# Side-chain chemistry at the interface of a minibinder and an ERCC4 domain protein

A surface that mixes hydrophobic and charged residues poses a problem of balance: a binder must cover the nonpolar side chains without leaving polar groups buried and unpartnered. The site examined here, on an ERCC4 domain-containing protein from Eubacteriales, spreads such a mixture over strands, loops and helices. All structures and binding effects below are computed, not measured.

Target sequence: MTIIEDTRQQADKHKIENAQLEKLGVKLLRSKLPVGDYANIKDLSIVIDSKKDLQECVGNICGKEHPRFRRECQLAQEHGIKLIILVEHGWGIKNIDDVALWRNPRIDAFERKIKSMQRKGLPVAGMRPPTSGETLSKAMKTMQEKYGVEFRFCSRGDAGKVIVEILGGD

Starting binder, 74 residues: SKKKKLLKLIKKYEKKVDPSDLDGKKNKGYLKKFLKEAGKLLSKEEYERVFSLLKGRPINFFYVQVFIKYVLNQ

Here is the predicted structure of the unmutated complex.
């Protein structure tokens, strides 16, 4: 099995996934893809874009990286490429509904900061909390409906196995 | 070597091609120029194998260069 790994990523970003893929007997071919991180040479119409965790998803879907991520989704749709977003968060997150139950730890840090500022008499008006799991889950559903992308979930330790399962369809 | 020359040529055109407009007139022009130069470096057999592998797929710079690398690694 030959899987293309996209060359736009820094050399070590996918080190964990690549080691798992090589251990499974996958030949990795480093080449630039139009979208995504991984594709099987036998079917370039399906690509995987790996996200390390839900914080990366927040940045890509709800944050400053959204315009770039949206354009990637649009490009995939325009060219008939099925884009699968593999979220390697783990911790019992198995589907989009589980994301709604995720307590973003940055919200706890934000609440502590607000309380500290209030005790000091500092203004807190206009400060906005980080994205909740509920908001992220709804945004993921909207992305699936609007662009035809599919969110899939696994742990970091299972990433290579899941990549092979998704791309290795006979 | 031929392989080093082809990889260098691929890198040259990777810098020119805009992935956000794969089917655009500018990118099609770069693909045409790339194929002319790559065809001088590939054997007839290698060139035919690349396009055999592309059969039934969109022809753009990214897919062409992927299959060139694949053919060169066999």
């Amino acid at each position: 099995m030959t899987i293309i790994e996209d060359t736009r990523q820094q050399a070590d970003k996918h080190k964990i996934e690549n080691a798992q893929l090589e251990k499974l007997g996958v030949k990795l071919l480093r080449s630039k893809l139009p979208v995504g991180d991984y594709a099987n040479i036998k079917d370039l119409s399906i690509v995987i874009d790996s996200k390390k965790d839900l914080q990366e998803c927040v940045g890509n879907i709800c944050g400053k990286e959204h315009p770039r991520f949206r354009r990637e989704c649009q490009l995939a749709q325009e060219h008939g490429i099925k884009l699968i977003i593999l979220v390697e968060h783990g911790w019992g997150i198995k589907n989009i509904d589980d994301v709604a139950l995720w307590r973003n730890p940055r919200i706890d840090a934000f609440e502590r900061k607000i309380k500290s500022m209030q005790r000091k008499g500092l203004p807190v008006a206009g400060m906005r909390p980080p994205t909740s799991g509920e908001t992220l889950s709804k945004a993921m559903k909207t992305m699936q409906e609007k662009y035809g992308v599919e969110f899939r979930f696994c742990s970091r330790g299972d990433a290579g196995k899941v990549i092979v399962e998704i791309l290795g369809g006979d | 070597s031929k392989k080093k020359k082809l990889l260098k040529l691929i890198k040259k055109y990777e810098k020119k091609v805009d992935p956000s407009d794969l089917d655009g007139k500018k990118n099609k022009g770069y693909l045409k120029k790339f194929l002319k130069e790559a065809g001088k470096l590939l054997s007839k057999e290698e060139y035919e194998r690349v396009f055999s592998l592309l059969k039934g797929r969109p022809i753009n710079f990214f897919y062409v260069q992927v299959f060139i690398k694949y053919v060169l690694n066999q």

The binder lays its fourth helix across the target, while its loops reach target Lys42 and His79. Substitutions always refer to the binder. Each variant is made from, and compared with, the reference, meaning the best design so far.

## The loop contacts

The first variant is F51M/R57Y. Phe51, in helix 3, has no stable target contact, and Arg57 hydrogen-bonds to the backbone of target Lys42. The pair makes for a far better predicted binder and becomes the reference. Met51 stays out of contact, while Tyr57 packs against target Leu44 and hydrogen-bonds to its backbone. Binder Lys69 also gains a bond to the backbone of target Arg30. Tyrosine's combination of ring and hydroxyl plausibly helps, although neither substitution is isolated.

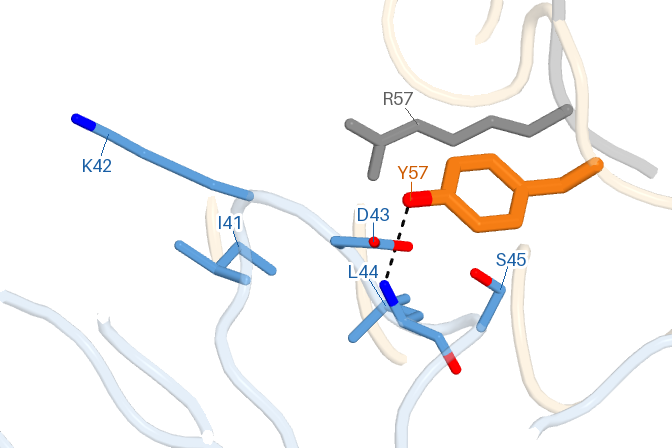
R57Y beside target residues Ile41 to Ser45, with the old side chain gray, the new one orange and the target's residues blue. In every panel, a dashed line is a polar contact in that particular model; only those that persist from model to model count as bonds in the text.

D23L replaces a loop aspartate that touches and hydrogen-bonds to target His79. Its predicted effect on binding is negative. Leu23 still rests against the histidine but cannot hydrogen-bond, which may explain the cost.

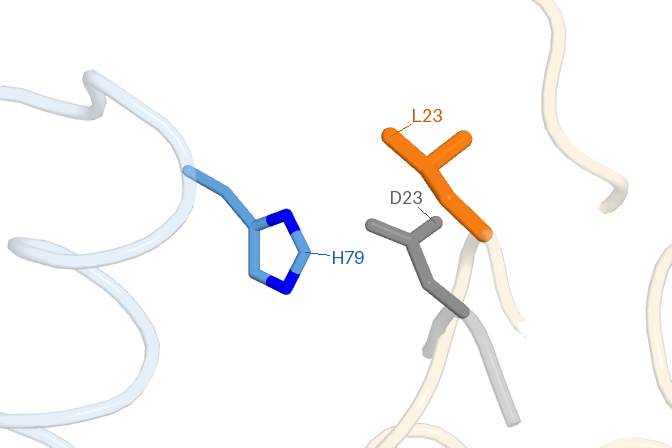
D23L beside target His79.

D23E/F62A changes the same aspartate along with Phe62, which lies against target Lys32 and Pro34. Were the binder to take on both, the predicted result would be a large loss of binding. Glu23 only grazes His79, Ala62 reaches just Pro34, and binder Lys69 loses its bond to target Arg30. Both the longer acid and the missing ring could contribute.

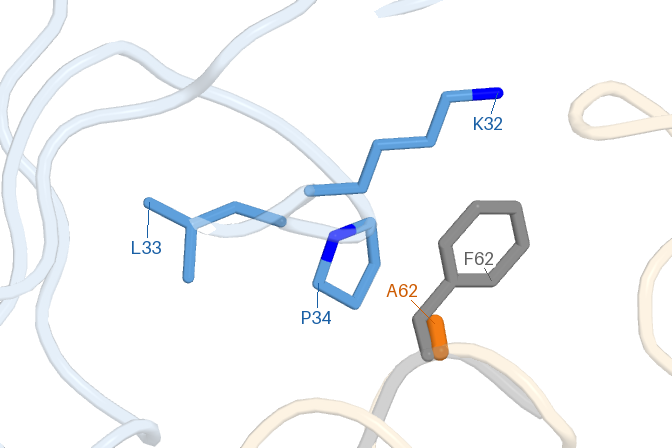
F62A beside target Lys32, Leu33 and Pro34.

## The face of helix 4

In Y63D/K69E, Tyr63 initially covers target Pro34 and Leu44, and Lys69 lies along target Leu29 and Ser31 while bonding to the Arg30 backbone. The pair makes for a far worse predicted binder. The complex cannot be modelled reliably, so the new contacts are unknown. Carboxylates probably suit neither a nonpolar patch nor the place of a hydrogen-bond donor.

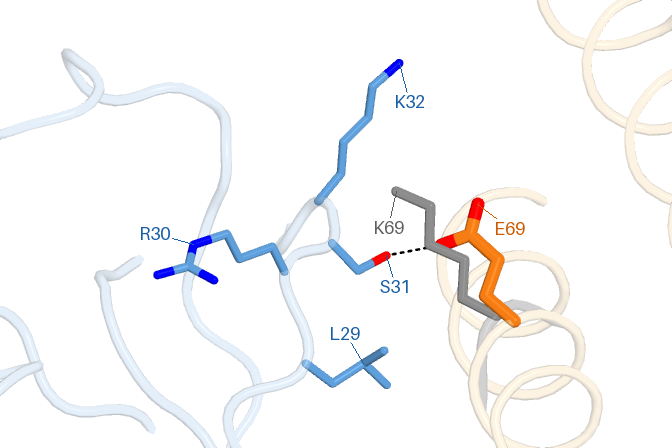
K69E beside target residues Leu29 to Lys32.

P58K/V66I alters a loop proline without lasting target contacts and a valine that touches target Ile4. The computed effect is positive, and this variant becomes the reference. Lys58 makes no stable contact, but Ile66 spans target Ile4 and Leu44, and binder Lys69 exchanges packing on target Ser31 for a hydrogen bond. The extra carbon may fill a hydrophobic gap, though P58K could also contribute.

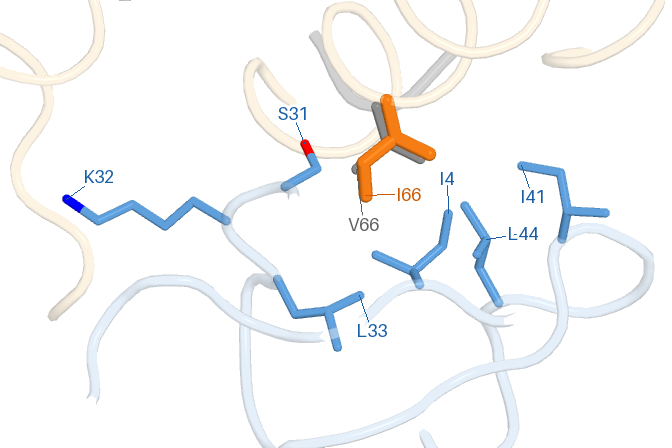
V66I among target Ile4, Ser31, Lys32, Leu33, Ile41 and Leu44.

D23N/F62I replaces Asp23, which now simply rests on target His79, and Phe62, still against target Lys32 and Pro34. Adopting both would bring a large predicted loss of binding. Asn23 leaves the histidine, and binder Leu22 loses target Pro34. Ile62 retains its neighbors and adds target Leu33, while binder Tyr70 and Asn73 reach target Leu29 and Lys69 gives up its Ser31 bond. The binder may have shifted at the expense of its loop contacts.

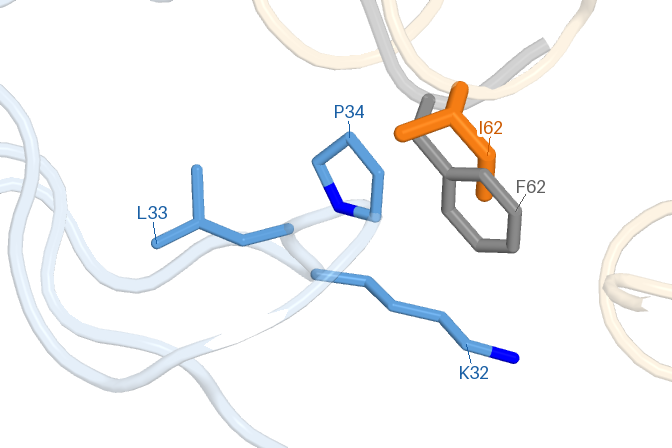
F62I beside target Lys32, Leu33 and Pro34.

Y63V/Y70I exchanges the tyrosine on target Pro34 and Leu44 and the one on target Thr2 and Ile41. Against the target, this makes for a far worse predicted binder. No dependable arrangement of the complex emerges. Both replacements are hydrophobic, so reach or ring shape probably matters at one or both positions.

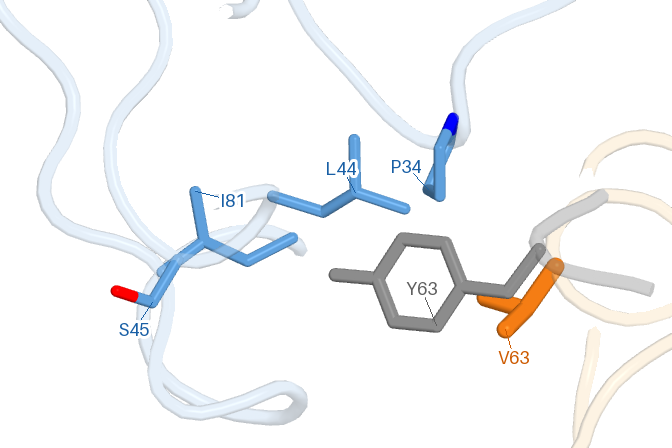
Y63V among target Pro34, Leu44, Ser45 and Ile81.

## The flanks of the central helix

L22F/Y57W enlarges Leu22, which touches target Pro34 and His79, and Tyr57, which packs and bonds at target Leu44. The predicted effect is negative. Phe22 adds target Leu75 and Ile81, and Trp57 spreads over target Asp43 to Ser45 but lacks the backbone bond. Binder Ile66 moves from target Leu44 to Ile41, and Lys69 loses its Ser31 bond. Broader packing apparently fails to repay these changes.

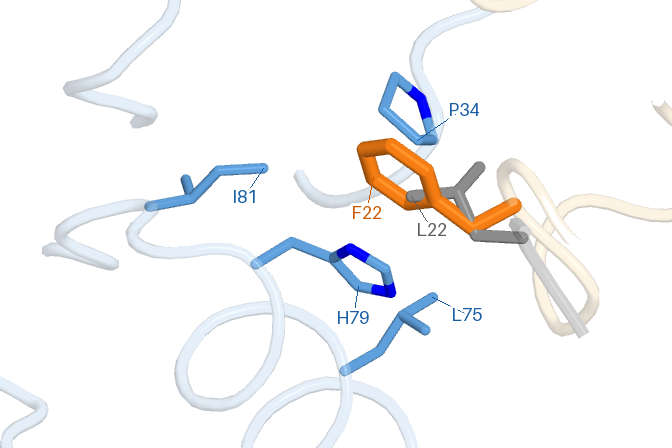
L22F among target Pro34, Leu75, His79 and Ile81.

S20F/Y70V changes Ser20, whose backbone bonds to target Arg71, and Tyr70, on target Thr2 and Ile41. Were the binder to accept both, a loss of binding would be expected. Phe20 packs against Arg71 without the bond, and Val70 touches only Ile41. Binder Phe67 also loses Ile41, and Leu22 loses target Pro34. Valine may be too short here, but its share of the cost is unresolved.

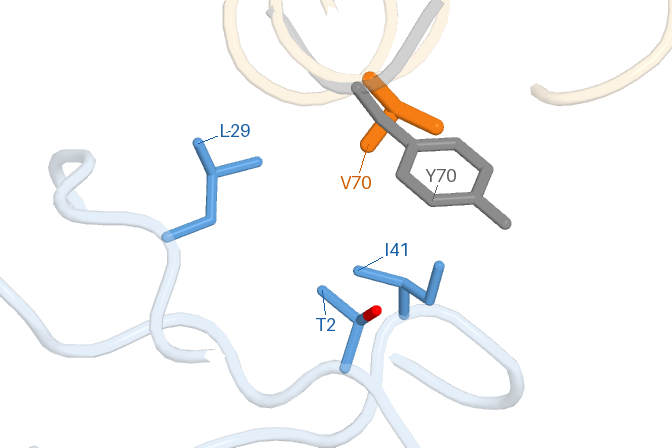
Y70V beside target Thr2, Leu29 and Ile41.

Y57A truncates the tyrosine that covers target Leu44 and bonds to its backbone. It makes for a far worse predicted binder. Ala57 has no lasting contact, and binder Ile66 also loses Leu44. This single substitution isolates the tyrosine's importance, and suggests that it supports neighboring packing as well as its own.

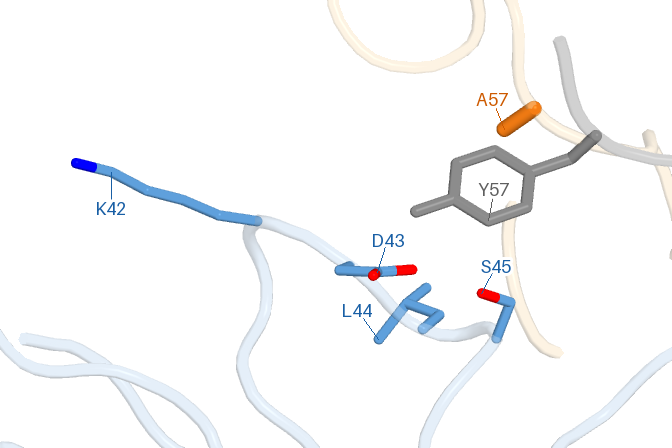
Y57A beside target residues Lys42 to Ser45.

E14A/L22Y replaces a helix 1 glutamate that brushes target Lys32 and the leucine on target Pro34 and His79. The modelled effect on binding is negative. Ala14 bonds to Lys32 through its backbone, Tyr22 keeps only His79, and binder Lys69 loses its bond to target Ser31. A ring may fit position 22 poorly, though both aromatic replacements come with a second substitution.

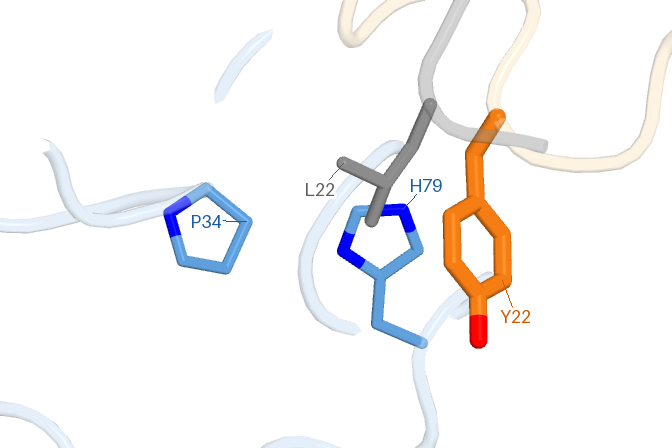
L22Y beside target Pro34 and His79.

## In and around the main contact surface

Q65A removes a helix 4 glutamine that hydrogen-bonds to target Ser31 and the Lys32 backbone. Were the binder to take it on, the predicted result would be an improvement in binding, so it becomes the reference. Ala65 only skims Ser31, but binder Lys69 now packs against that serine as well as bonding to it. The glutamine's bonds may not repay the cost of shedding water, and alanine may also steady the helix.

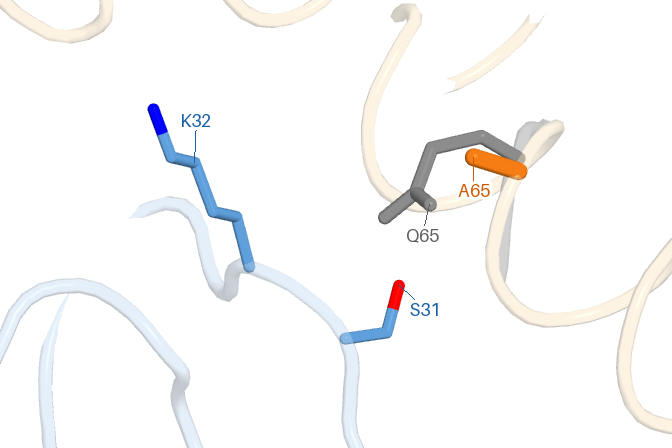
Q65A beside target Ser31 and Lys32.

L72I changes a helix 4 residue with no stable target contact. It leaves predicted binding essentially unchanged and is not carried forward. Ile72 also stays clear of the target, which probably explains the tolerance. Elsewhere, binder Leu22 reaches target Leu75 and Tyr63 bonds to the target Leu44 backbone, without evident benefit.

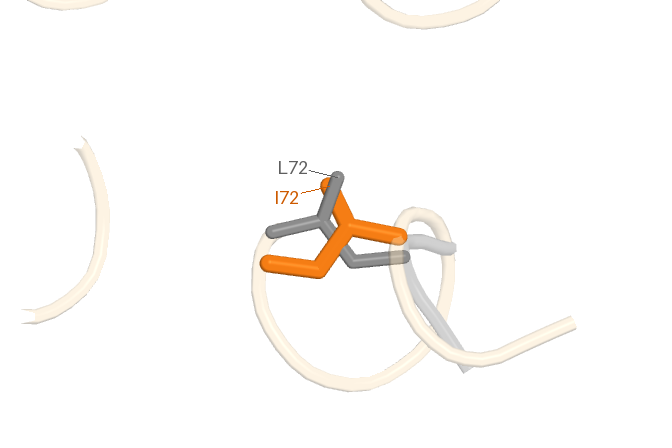
L72I, with no target residue close enough to be drawn.

P19V replaces a loop proline in glancing contact with target Arg8, Pro34 and Leu75. Its computed effect is about neutral, and the reference stands. Val19 packs against Pro34, perhaps exchanging several marginal contacts for one of similar worth.

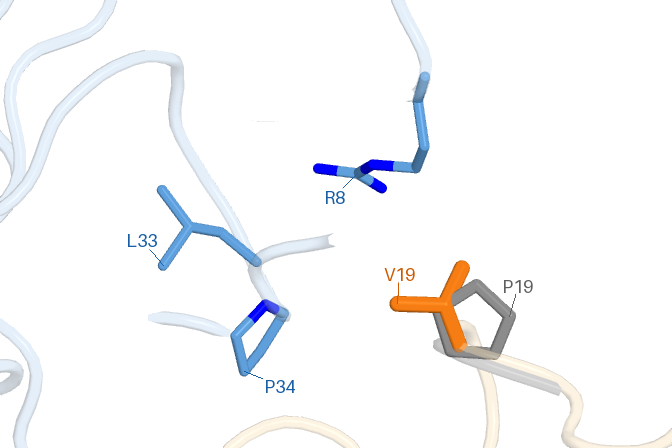
P19V beside target Arg8, Leu33 and Pro34.

D23H/I66D alters the aspartate against target His79 and the isoleucine on target Ile4 and Leu44. Taking on both would cause a large predicted loss of binding. The binder's placement becomes too uncertain to assign contacts. Burying a charge among aliphatic side chains is a likely penalty, although His23 may add its own.

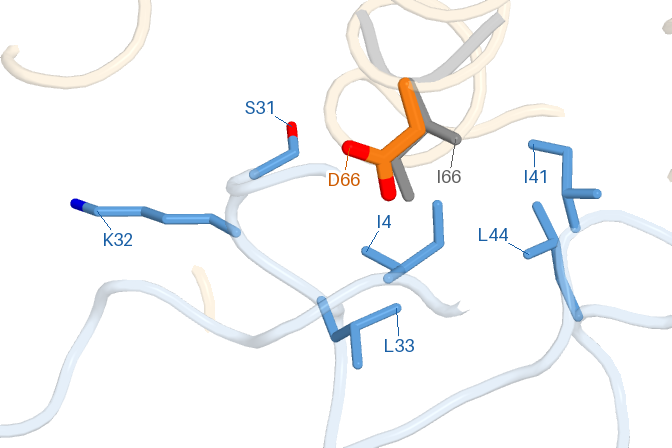
I66D, with the variant laid onto the earlier design's pose, among target Ile4, Ser31, Lys32, Leu33, Ile41 and Leu44.

E14T/Y57N replaces Glu14, now packed against target Lys32, and Tyr57, anchored at target Leu44. The pair makes for a worse predicted binder. Thr14 keeps its contact, but Asn57 scarcely reaches Leu44 and makes no backbone bond. Binder Ile66 shifts from Leu44 to target Ile41, and Lys58 gains a bond to the target His79 backbone. As with alanine, a shorter side chain at 57 probably leaves Leu44 poorly covered.

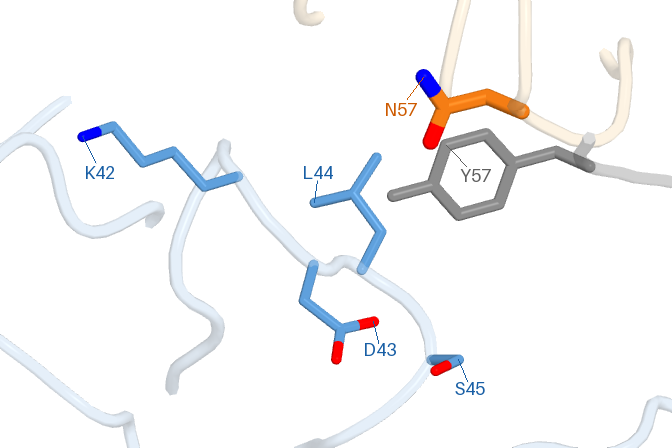
Y57N beside target residues Lys42 to Ser45.

## What the target asks of a binder

The best design carries F51M/R57Y/P58K/Q65A/V66I. It is predicted to bind far better than the starting design, with a confidently modelled interface.

Final sequence: SKKKKLLKLIKKYEKKVDPSDLDGKKNKGYLKKFLKEAGKLLSKEEYERVMSLLKGYKINFFYVAIFIKYVLNQ

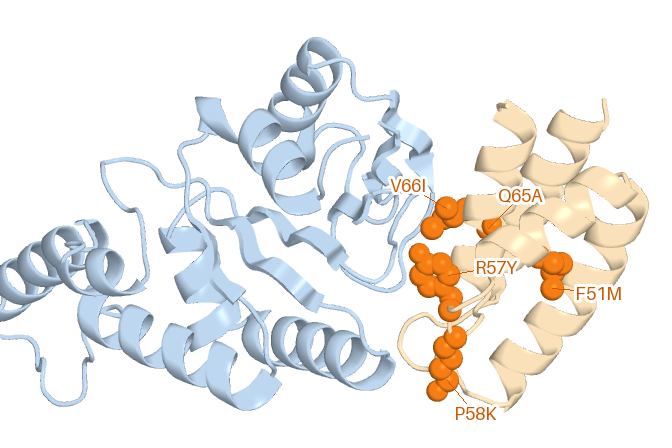
The final complex, with the target pale blue, the binder pale orange and the side chains that differ from the start as orange spheres.

The predictions favor close hydrophobic coverage of target Ile4, Pro34, Ile41 and Leu44. Helix 4 supplies it through aromatic residues at 62, 63, 67 and 70 and isoleucine at 66, although the evidence comes from paired substitutions and Phe67 is never varied. The clearest preference is for tyrosine at binder position 57, which both covers target Leu44 and bonds to its backbone.

Around this core, the models favor a small residue at 65, lysine at 69 beside target Arg30 and Ser31, and leucine and aspartate at 22 and 23 against target His79. Positions 19 and 72 tolerate the aliphatic exchanges tried. The predictions argue against acids at 63, 66 or 69, shortened aromatic side chains, and added bulk at 22 or 57. More contacts or hydrogen bonds do not by themselves improve predicted binding.